The binder covers a broad surface of strands and loops on a MORN repeat-containing protein from Cystobacterineae, where aromatic side chains lie among charged and polar ones. All structures and outcomes here come from computed predictions of the interface, not from measurements of binding.

Target sequence: MKKKQAPRRWPGRPGQPRPSIPARAEERITQWDEDGLKRASEFWLDGACVGRAYWNPDGTPNVATGLRDGAPVGYQIEYHDHGFLYAEPFVDGLHQGWAKQYGRRGRLLLMSPFKRGTGTDYWCDEKGRLAEEHPLVAGKPSGWERWWWEDQQTVYSETHWHAGEWHGITRHWTGGKLDRGYPKFFIHQEQVSKRAYLAAARTDPTLPPYRPEDDSPERPLPERFLELRRLTRSRAIARRRNA

Starting design, a 77-residue minibinder: MLRLIRRFFRFLQRYFRRYGFPLEYIMLIEKFEKAFETGNKDQIKKFFDELYEKYKDDPDALIQYIIERLEFLFKKL

This is the structural model for those sequences.
């Protein structure tokens, strides 16, 4: 019986970030699936847990995260289909620095800045079009979460968050029409009537105002996303010239 | 519709990875993905009903968001 050559632990192309887990760290498998395949691991160095990973059933990594005292540090790397990769930098458990989304053949799709867990987690499709936006403040969802159609003009879902709770208005559309029962109104995670929401929103600036025109799905692409997209493209061109 | 469901499952996996949710959530999403690949509506409904019964009373804001979104998406099947 031939021994198989072990696959690379952290797949990726040259120049892409890798999980910030020291190469010397010892893997300790912590969970298995029902077929006995590893699904979760911790990585230990000098008596401390310095990383964790979840594994796909085929033994490839799903996500791997550097740890210090139980909090993410350095790079967390999410591995997606077709070589897509998302690199997220952390300091003391909060996003800090440039999150980078890579697509097919290692192409950089977007760079997004974070400071102490504050920024917007933008997701592009494989053509670099905006698909999702997930704003964070101090590590918690805060602001408008939106899911975009490929037309780059309309959304099919949006939810307003504040400090990690539903706090504002939720909308879903099908075929450009608002779904039955929407919009829905929330104050600190609790669904309330439209009347109660309107009363609260008059004096609470953390609640977005209800405007009937917002019941249509048209939304402008965020100017910040467009700026980051342009910056990302400029960085990619400069790298090719310097290579 | 399948494209919207796949995008939502991709988001769930990202969120679970980011916030360190237990492996059981990731494995449940894998079961949903498999059911959607086969197109078996009865199996999809079965998995949704199991998820709903297990988590419908979970006070976590994200868990309730996930339930609401899955309910929305399932009604479109």
């Amino acid at each position: 019986m031939k021994k198989k050559q072990a696959p690379r632990r952290w797949p990726g192309r040259p120049g892409q970030p890798r999980p910030s887990i020291p190469a010397r760290a010892e893997e300790r498998i912590t969970q298995w699936d029902e077929d006995g395949l590893k699904r979760a691991s911790e990585f230990w160095l000098d008596g401390a847990c310095v990383g964790r990973a979840y594994w796909n059933p085929d033994g490839t990594p799903n996500v791997a995260t550097g740890l210090r005292d139980g909090a993410p540090v350095g790079y967390q790397i999410e591995y997606h289909d077709h070589g897509f990769l998302y690199a997220e930098p952390f300091v003391d458990g909060l996003h800090q620095g440039w999150a980078k989304q890579y697509g097919r053949r290692g192409r950089l799709l977007l760079m997004s800045p974070f400071k102490r867990g504050t920024g917007t987690d933008y997701w592009c499709d494989e053509k670099g079009r905006l698909a999702e936006e997930h704003p964070l403040v101090a590590g918690k969802p805060s602001g408008w979460e939106r899911w975009w159609w490929e037309d780059q003009q309309t959304v099919y879902s949006e939810t307003h968050w504040h400090a990690g709770e539903w706090h504002g208005i939720t909308r879903h559309w099908t075929g450009g029409k608002l779904d039955r029962g929407y919009p829905k109104f929330f104050i600190h995670q609790e669904q309330v009537s439209k009347r109660a929401y309107l009363a609260a929103a008059r004096t609470d600036p953390t609640l977005p105002p209800y405007r009937p025109e917002d019941d249509s799905p048209e939304r402008p692409l965020p100017e910040r996303f467009l700026e980051l997209r342009r910056l990302t493209r400029s960085r990619a061109i400069a790298r090719r010239r310097n290579a | 519709m399948l494209r919207l469901i796949r995008r939502f499952f991709r988001f769930l996996q990202r969120y679970f990875r980011r916030y360190g949710f237990p492996l059981e959530y990731i494995m449940l999403i894998e079961k949903f993905e498999k059911a959607f690949e086969t197109g078996n509506k009865d199996q999809i409904k079965k998995f949704f009903d199991e998820l709903y019964e297990k988590y419908k009373d979970d006070p976590d804001a994200l868990i309730q968001y996930i339930i609401e979104r899955l309910e929305f998406l399932f009604k479109k099947l």

The binder meets the target mainly through helices 1, 2 and 4. Each trial alters the template, meaning the best design so far, and is compared with it. Changes are always to the binder.

## Trial 1: F21W

The binder's loop residue F21 hydrogen bonds through its backbone to target Y54. What does a larger ring, F21W, do here?

Result: The design ranks about the same, and the template stays. W21 has no consistent target contact, while binder Q64 gains one with target W166. The lost bond may contribute little.

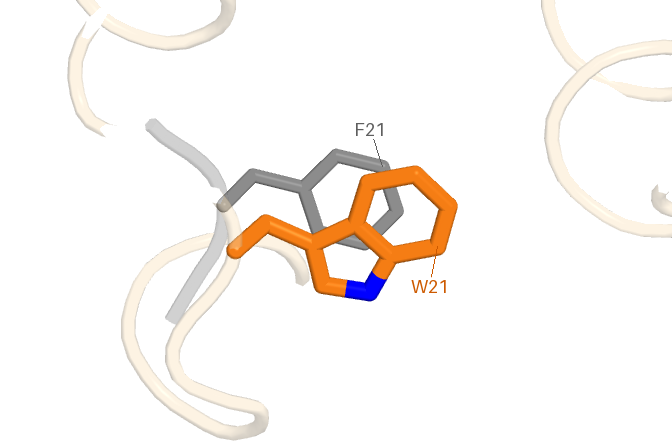
F21W, with the old side chain gray and the new one orange; target residues, blue in close-ups, are too distant to appear. The close-ups each come from a single predicted structure, whose polar contacts are dashed; the text goes by what most predictions agree on, which may be fewer bonds.

## Trial 2: E68H

On binder helix 4, E68 touches target W166 and H172 and hydrogen bonds to H172 and Y182. How does E68H compare?

Result: The ranking hardly moves, so E68 stays. H68 keeps only the W166 contact, which suggests that the hydrogen bonds are dispensable here.

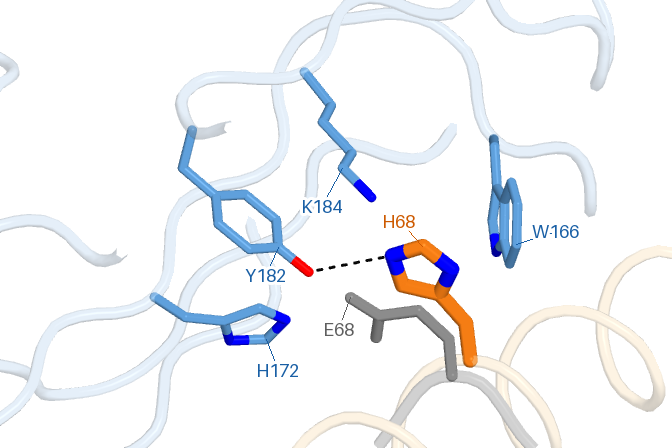
E68H beside target W166, H172, Y182 and K184.

## Trial 3: R18E and K76M

Binder R18, on helix 1, forms salt bridges with target E88 and D121. Binder K76, on helix 4, pairs with target D179 and hydrogen bonds to T174. What follows from R18E with K76M?

Result: This is expected to be a weaker binder and is dropped. Its pose is too uncertain to read contacts from. Placing an acid near two acids and removing another positive charge could both hurt, and their effects cannot be separated.

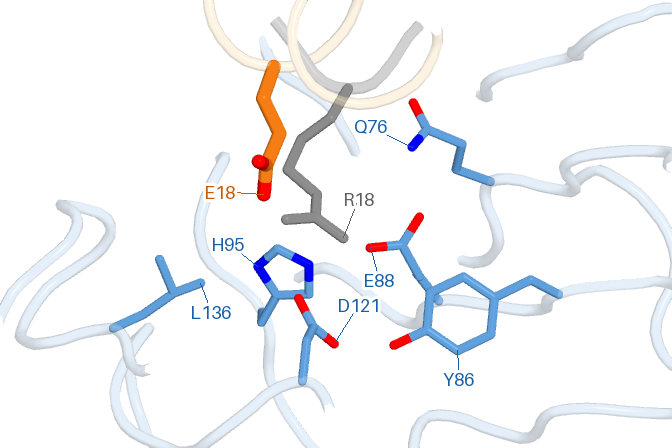
R18E with target residues including E88, H95 and D121.

## Trial 4: F72R

F72, on binder helix 4, rests against target H172 and D179. What happens when F72R trades the ring for a charge?

Result: The design ranks better and becomes the template. R72 lies against target D179 and Y182 and forms a salt bridge with D179. Giving that acid a polar partner probably helps, though contacts also shift around binder R7.

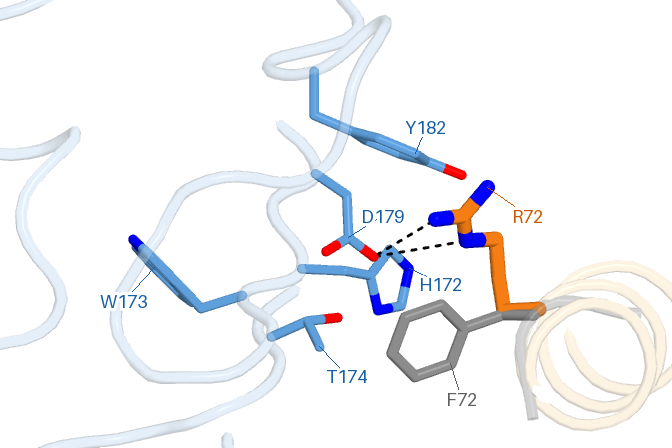
F72R with target residues including H172, D179 and Y182.

## Trial 5: R14V

Binder R14, on helix 1, touches target H80 and W123 and pairs with E132. How does the much shorter R14V fare?

Result: It ranks level with the template, which is kept. V14 touches target E78, and binder R10 picks up the H80 contact, perhaps offsetting the loss.

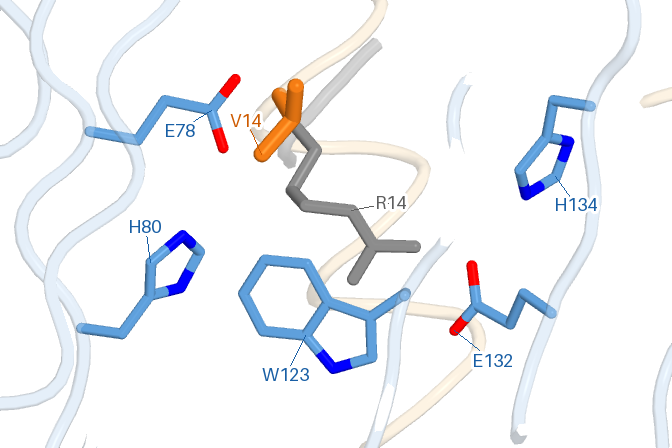
R14V among target E78, H80, W123, E132 and H134.

## Trial 6: E30H and E68K

Binder E30, on helix 2, forms a salt bridge with target R39, while binder E68 meets target W166, H172 and Y182. What do E30H and E68K do together?

Result: The design ranks far worse and is discarded. Neither new residue holds a contact, and the binder shifts, with its L4 and F8 leaving target Y156 and W147. Losing both acids may unsettle the whole pose, but neither change can be blamed alone.

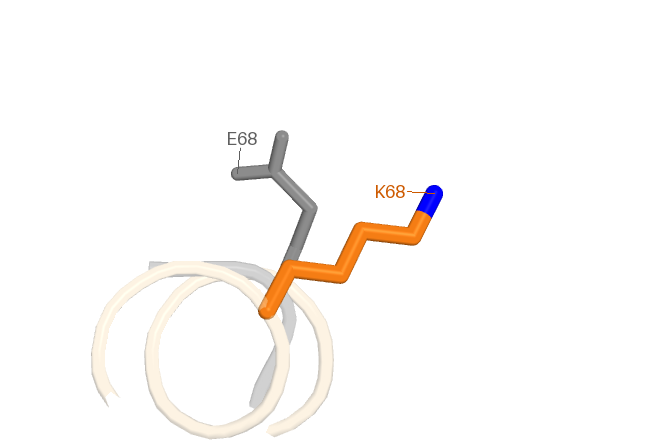
E68K, with the old binder laid onto the new pose and no target residue near enough to draw.

## Trial 7: I26Y, A61M and E68Y

Binder I26, on helix 2, touches target Y54. On helix 4, A61 only grazes the region around target W166, and E68 bonds to target H172 and Y182. What comes of enlarging all three with I26Y, A61M and E68Y?

Result: A weaker binder is expected, so the template stands. Y26 touches target Y54, M61 reaches W166, and Y68 leans on Y182 without the glutamate's hydrogen bonds. Binder R72 loses its contact with Y182, so crowding is possible, though no change is isolated.

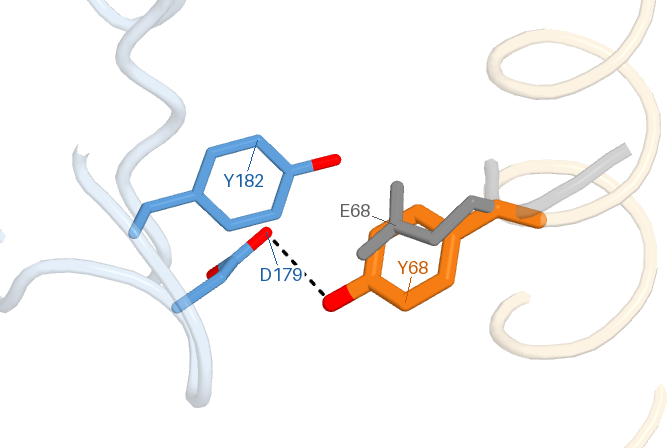
E68Y near target D179 and Y182, with the old binder laid onto the new pose.

## Trial 8: R17F

Binder R17, on helix 1, hydrogen bonds to target N62 and H80 and touches V63. How does the target receive a nonpolar ring, R17F?

Result: This is expected to be a stronger binder, and F17 is carried forward. It settles among target R52, A53, Y54, V63, A64, T65 and Q76, and its backbone hydrogen bonds to R52. Burying a flat ring against these strands probably outweighs the lost polar bonds.

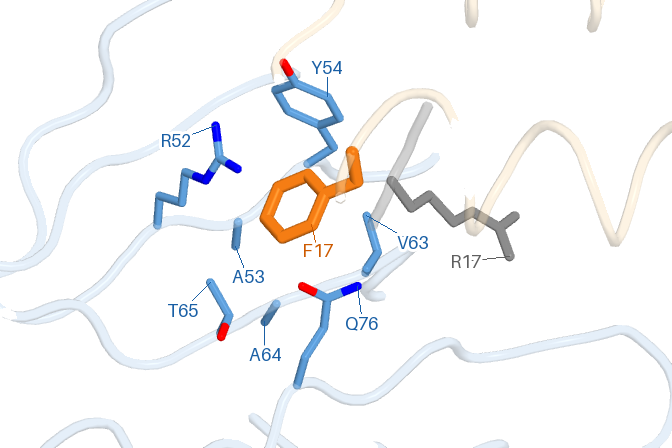
R17F among target R52, A53, Y54, V63, A64, T65 and Q76.

## Trial 9: E68D

Binder E68 still contacts target W166, H172 and Y182. What if E68D shortens it by one carbon?

Result: The ranking is essentially unchanged, and E68 remains. D68 keeps the W166 contact and the hydrogen bonds to H172 and Y182, so either acid seems long enough.

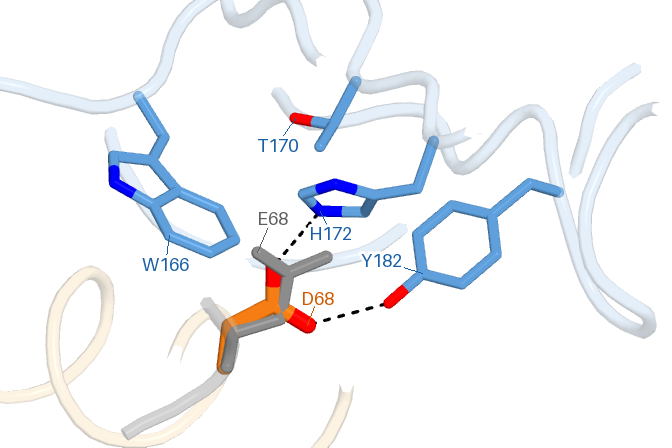
E68D beside target W166, T170, H172 and Y182.

## Trial 10: F11Y and F17R

On binder helix 1, F11 lies against target H134 and W147, and F17 occupies the patch around target Y54 and V63. Where do F11Y and F17R leave the design?

Result: It ranks worse, and both phenylalanines stay. Y11 keeps the same partners, whereas R17 touches only Y54 and V63. Since F17R undoes the gain of trial 8, it is the likely cause; the effect of F11Y alone is unknown.

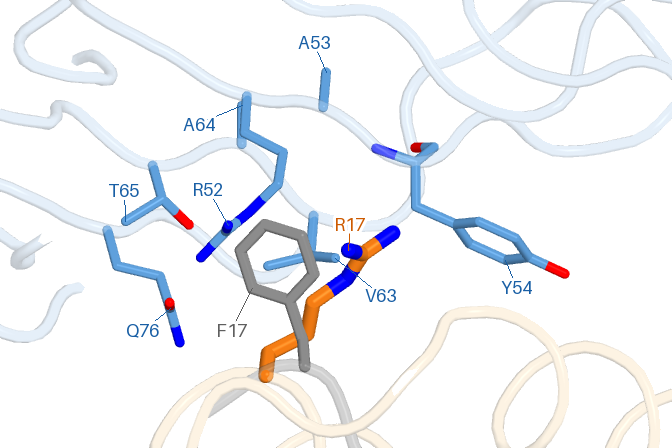
F17R with target residues including R52, Y54, V63 and Q76.

## Trial 11: L23V and I26L

On binder helix 2, L23 touches target Q31, R39 and Y54, and I26 also touches Y54. What is the effect of reshaping them with L23V and I26L?

Result: The pair ranks better and joins the template. V23 meets target Q31, A40 and Y54, L26 stays on Y54, and binder E30 now reaches that ring too. Helix 2 may fit more closely, through either change or both. Elsewhere, binder K76 loses its salt bridge with target D179.

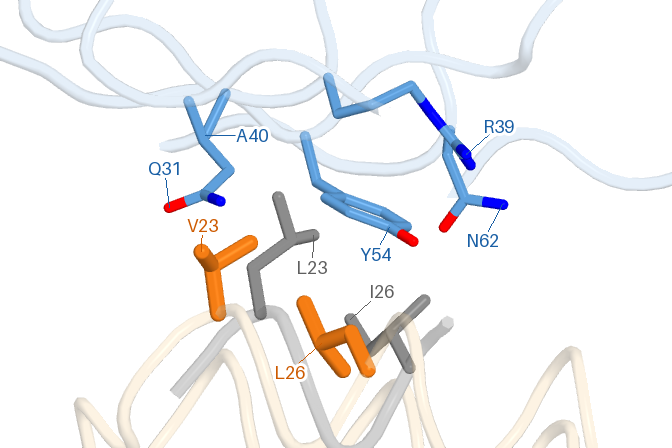
L23V and I26L near target Q31, R39, A40, Y54 and N62.

## Trial 12: R7N

Binder R7, on helix 1, lies along target A131, E132 and W147. What does the shorter, neutral R7N do?

Result: Expected binding is about the same, and R7 is retained. N7 makes only glancing contact. Binder R10 moves onto target W123 and takes over from binder R14 in pairing with E132, which may compensate.

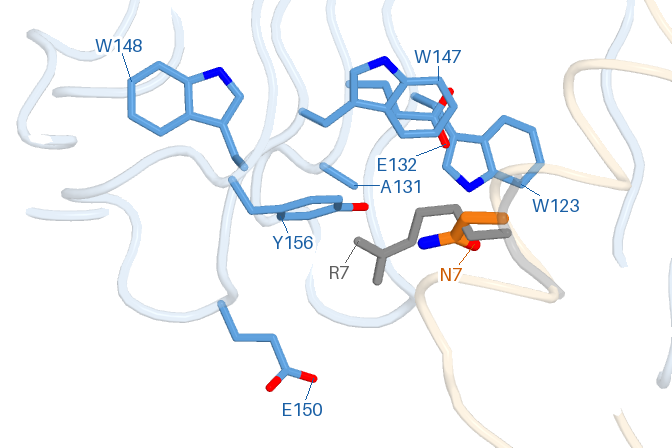
R7N with target residues including W123, A131, E132 and W147.

## Trial 13: K76R

Binder K76 now hydrogen bonds to the backbone of target W173. How does K76R, with the same charge, compare?

Result: The two rank alike, so K76 stays. R76 keeps that bond and adds one to target T174, which apparently counts for little at this end of the helix.

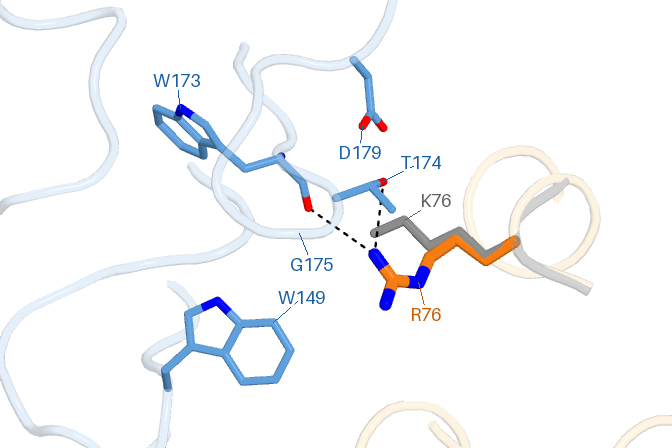
K76R with target residues including W173, T174 and D179.

## Trial 14: R18S, L62Y and Y65V

Binder R18 pairs with target E88 and D121. On helix 4, L62 touches target W161, while Y65 touches W161 and W166 and hydrogen bonds to E145 and W147. What is the net effect of R18S, L62Y and Y65V?

Result: The design ranks about even, and none of the changes is kept. S18 hydrogen bonds to target Q76, Y62 meets P141 and W161, and V65 stays against W161 and W166. Binder R10 gains hydrogen bonds to target N62 and Y79. These gains may balance the lost polar contacts.

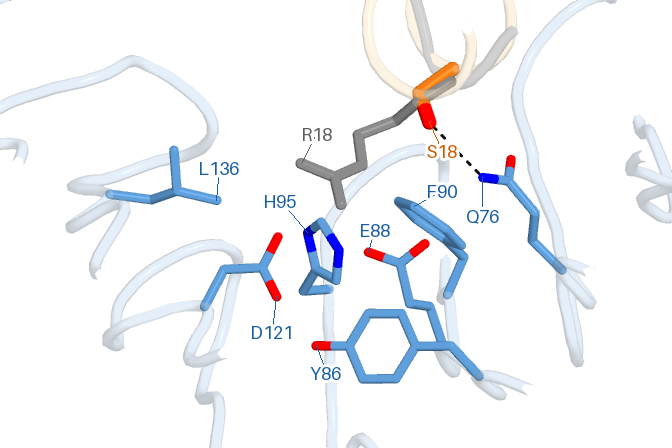
R18S with target residues including Q76, E88, H95 and D121.

## Trial 15: F8V, R72Y and L73F

Binder F8, on helix 1, touches target W147. On helix 4, R72 pairs with target D179 and touches H172 and Y182, while L73 has no regular target partner. How do F8V, R72Y and L73F fare together?

Result: The design is expected to be a stronger binder and becomes the template. V8 still touches W147, and F73 stays off the target. Y72 rests on H172 and Y182 and hydrogen bonds to D179, plausibly suiting both the rings and the acid. Binder R7 also gains a backbone bond from target A131 and a salt bridge with E132. No single change can take the credit.

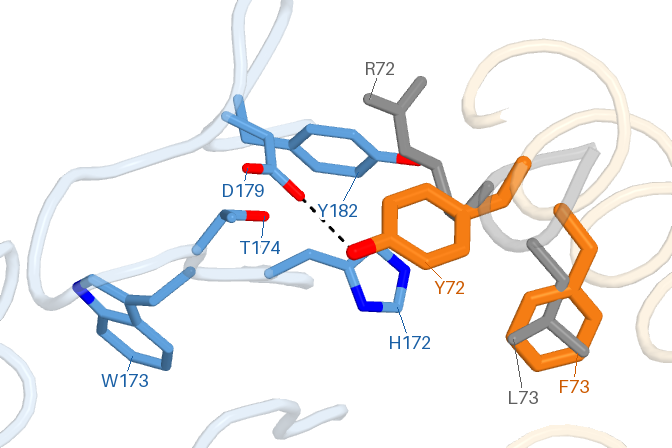
R72Y and L73F with target H172, W173, T174, D179 and Y182.

## Trial 16: R7N

Binder R7 now pairs with target E132 and hydrogen bonds to Y156 and the backbone of A131. What does R7N do in this template?

Result: It ranks worse, so R7 stays. N7 only brushes E132 and W147. Binder R10 again turns to target W123 and E132, but now gives up bonds to N62 and Y79. The change probably costs more than in trial 12 because both arginines have more to lose.

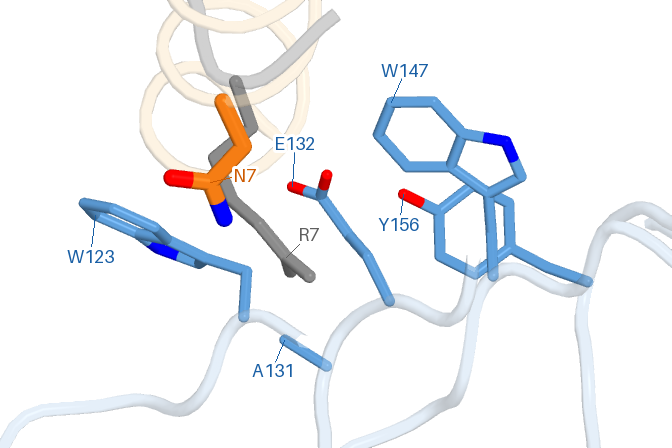
R7N near target W123, A131, E132, W147 and Y156.

## What the predictions favor

The best design comes from trial 15. It carries F8V, R17F, L23V, I26L, F72Y and L73F relative to the start, ranks far better than that design, and has a confidently predicted interface.

Final sequence: MLRLIRRVFRFLQRYFFRYGFPVEYLMLIEKFEKAFETGNKDQIKKFFDELYEKYKDDPDALIQYIIERLEYFFKKL

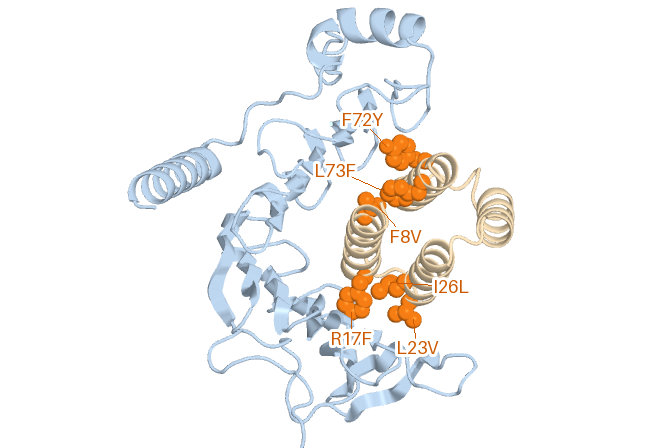
The final complex, with the target pale blue, the binder pale orange and side chains that differ from the start as orange spheres.

On binder helix 1, the predictions favor phenylalanine at 17, against the strands around target Y54 and V63. They also favor arginine at 7 where it can bond to target A131, E132 and Y156. Binder L4, V8 and F11 cover target aromatic rings, while R10, R14 and R18 meet target acids, although designs with a neutral residue at 14 or 18 hold their rank.

On helix 2, they favor the aliphatic pair V23 and L26 around target Y54, with E30 facing target R39. On helix 4, position 72 does best with a large side chain that can bond to target D179, as arginine and tyrosine do. Binder Y65 lies on target W161 and W166, and position 68 accepts glutamate, aspartate or histidine.

The predictions disfavor returning to arginine at 17 and shortening a well-bonded R7. They also argue against an acid at 18, histidine at 30, and lysine or tyrosine at 68, though each of these appears only alongside other changes.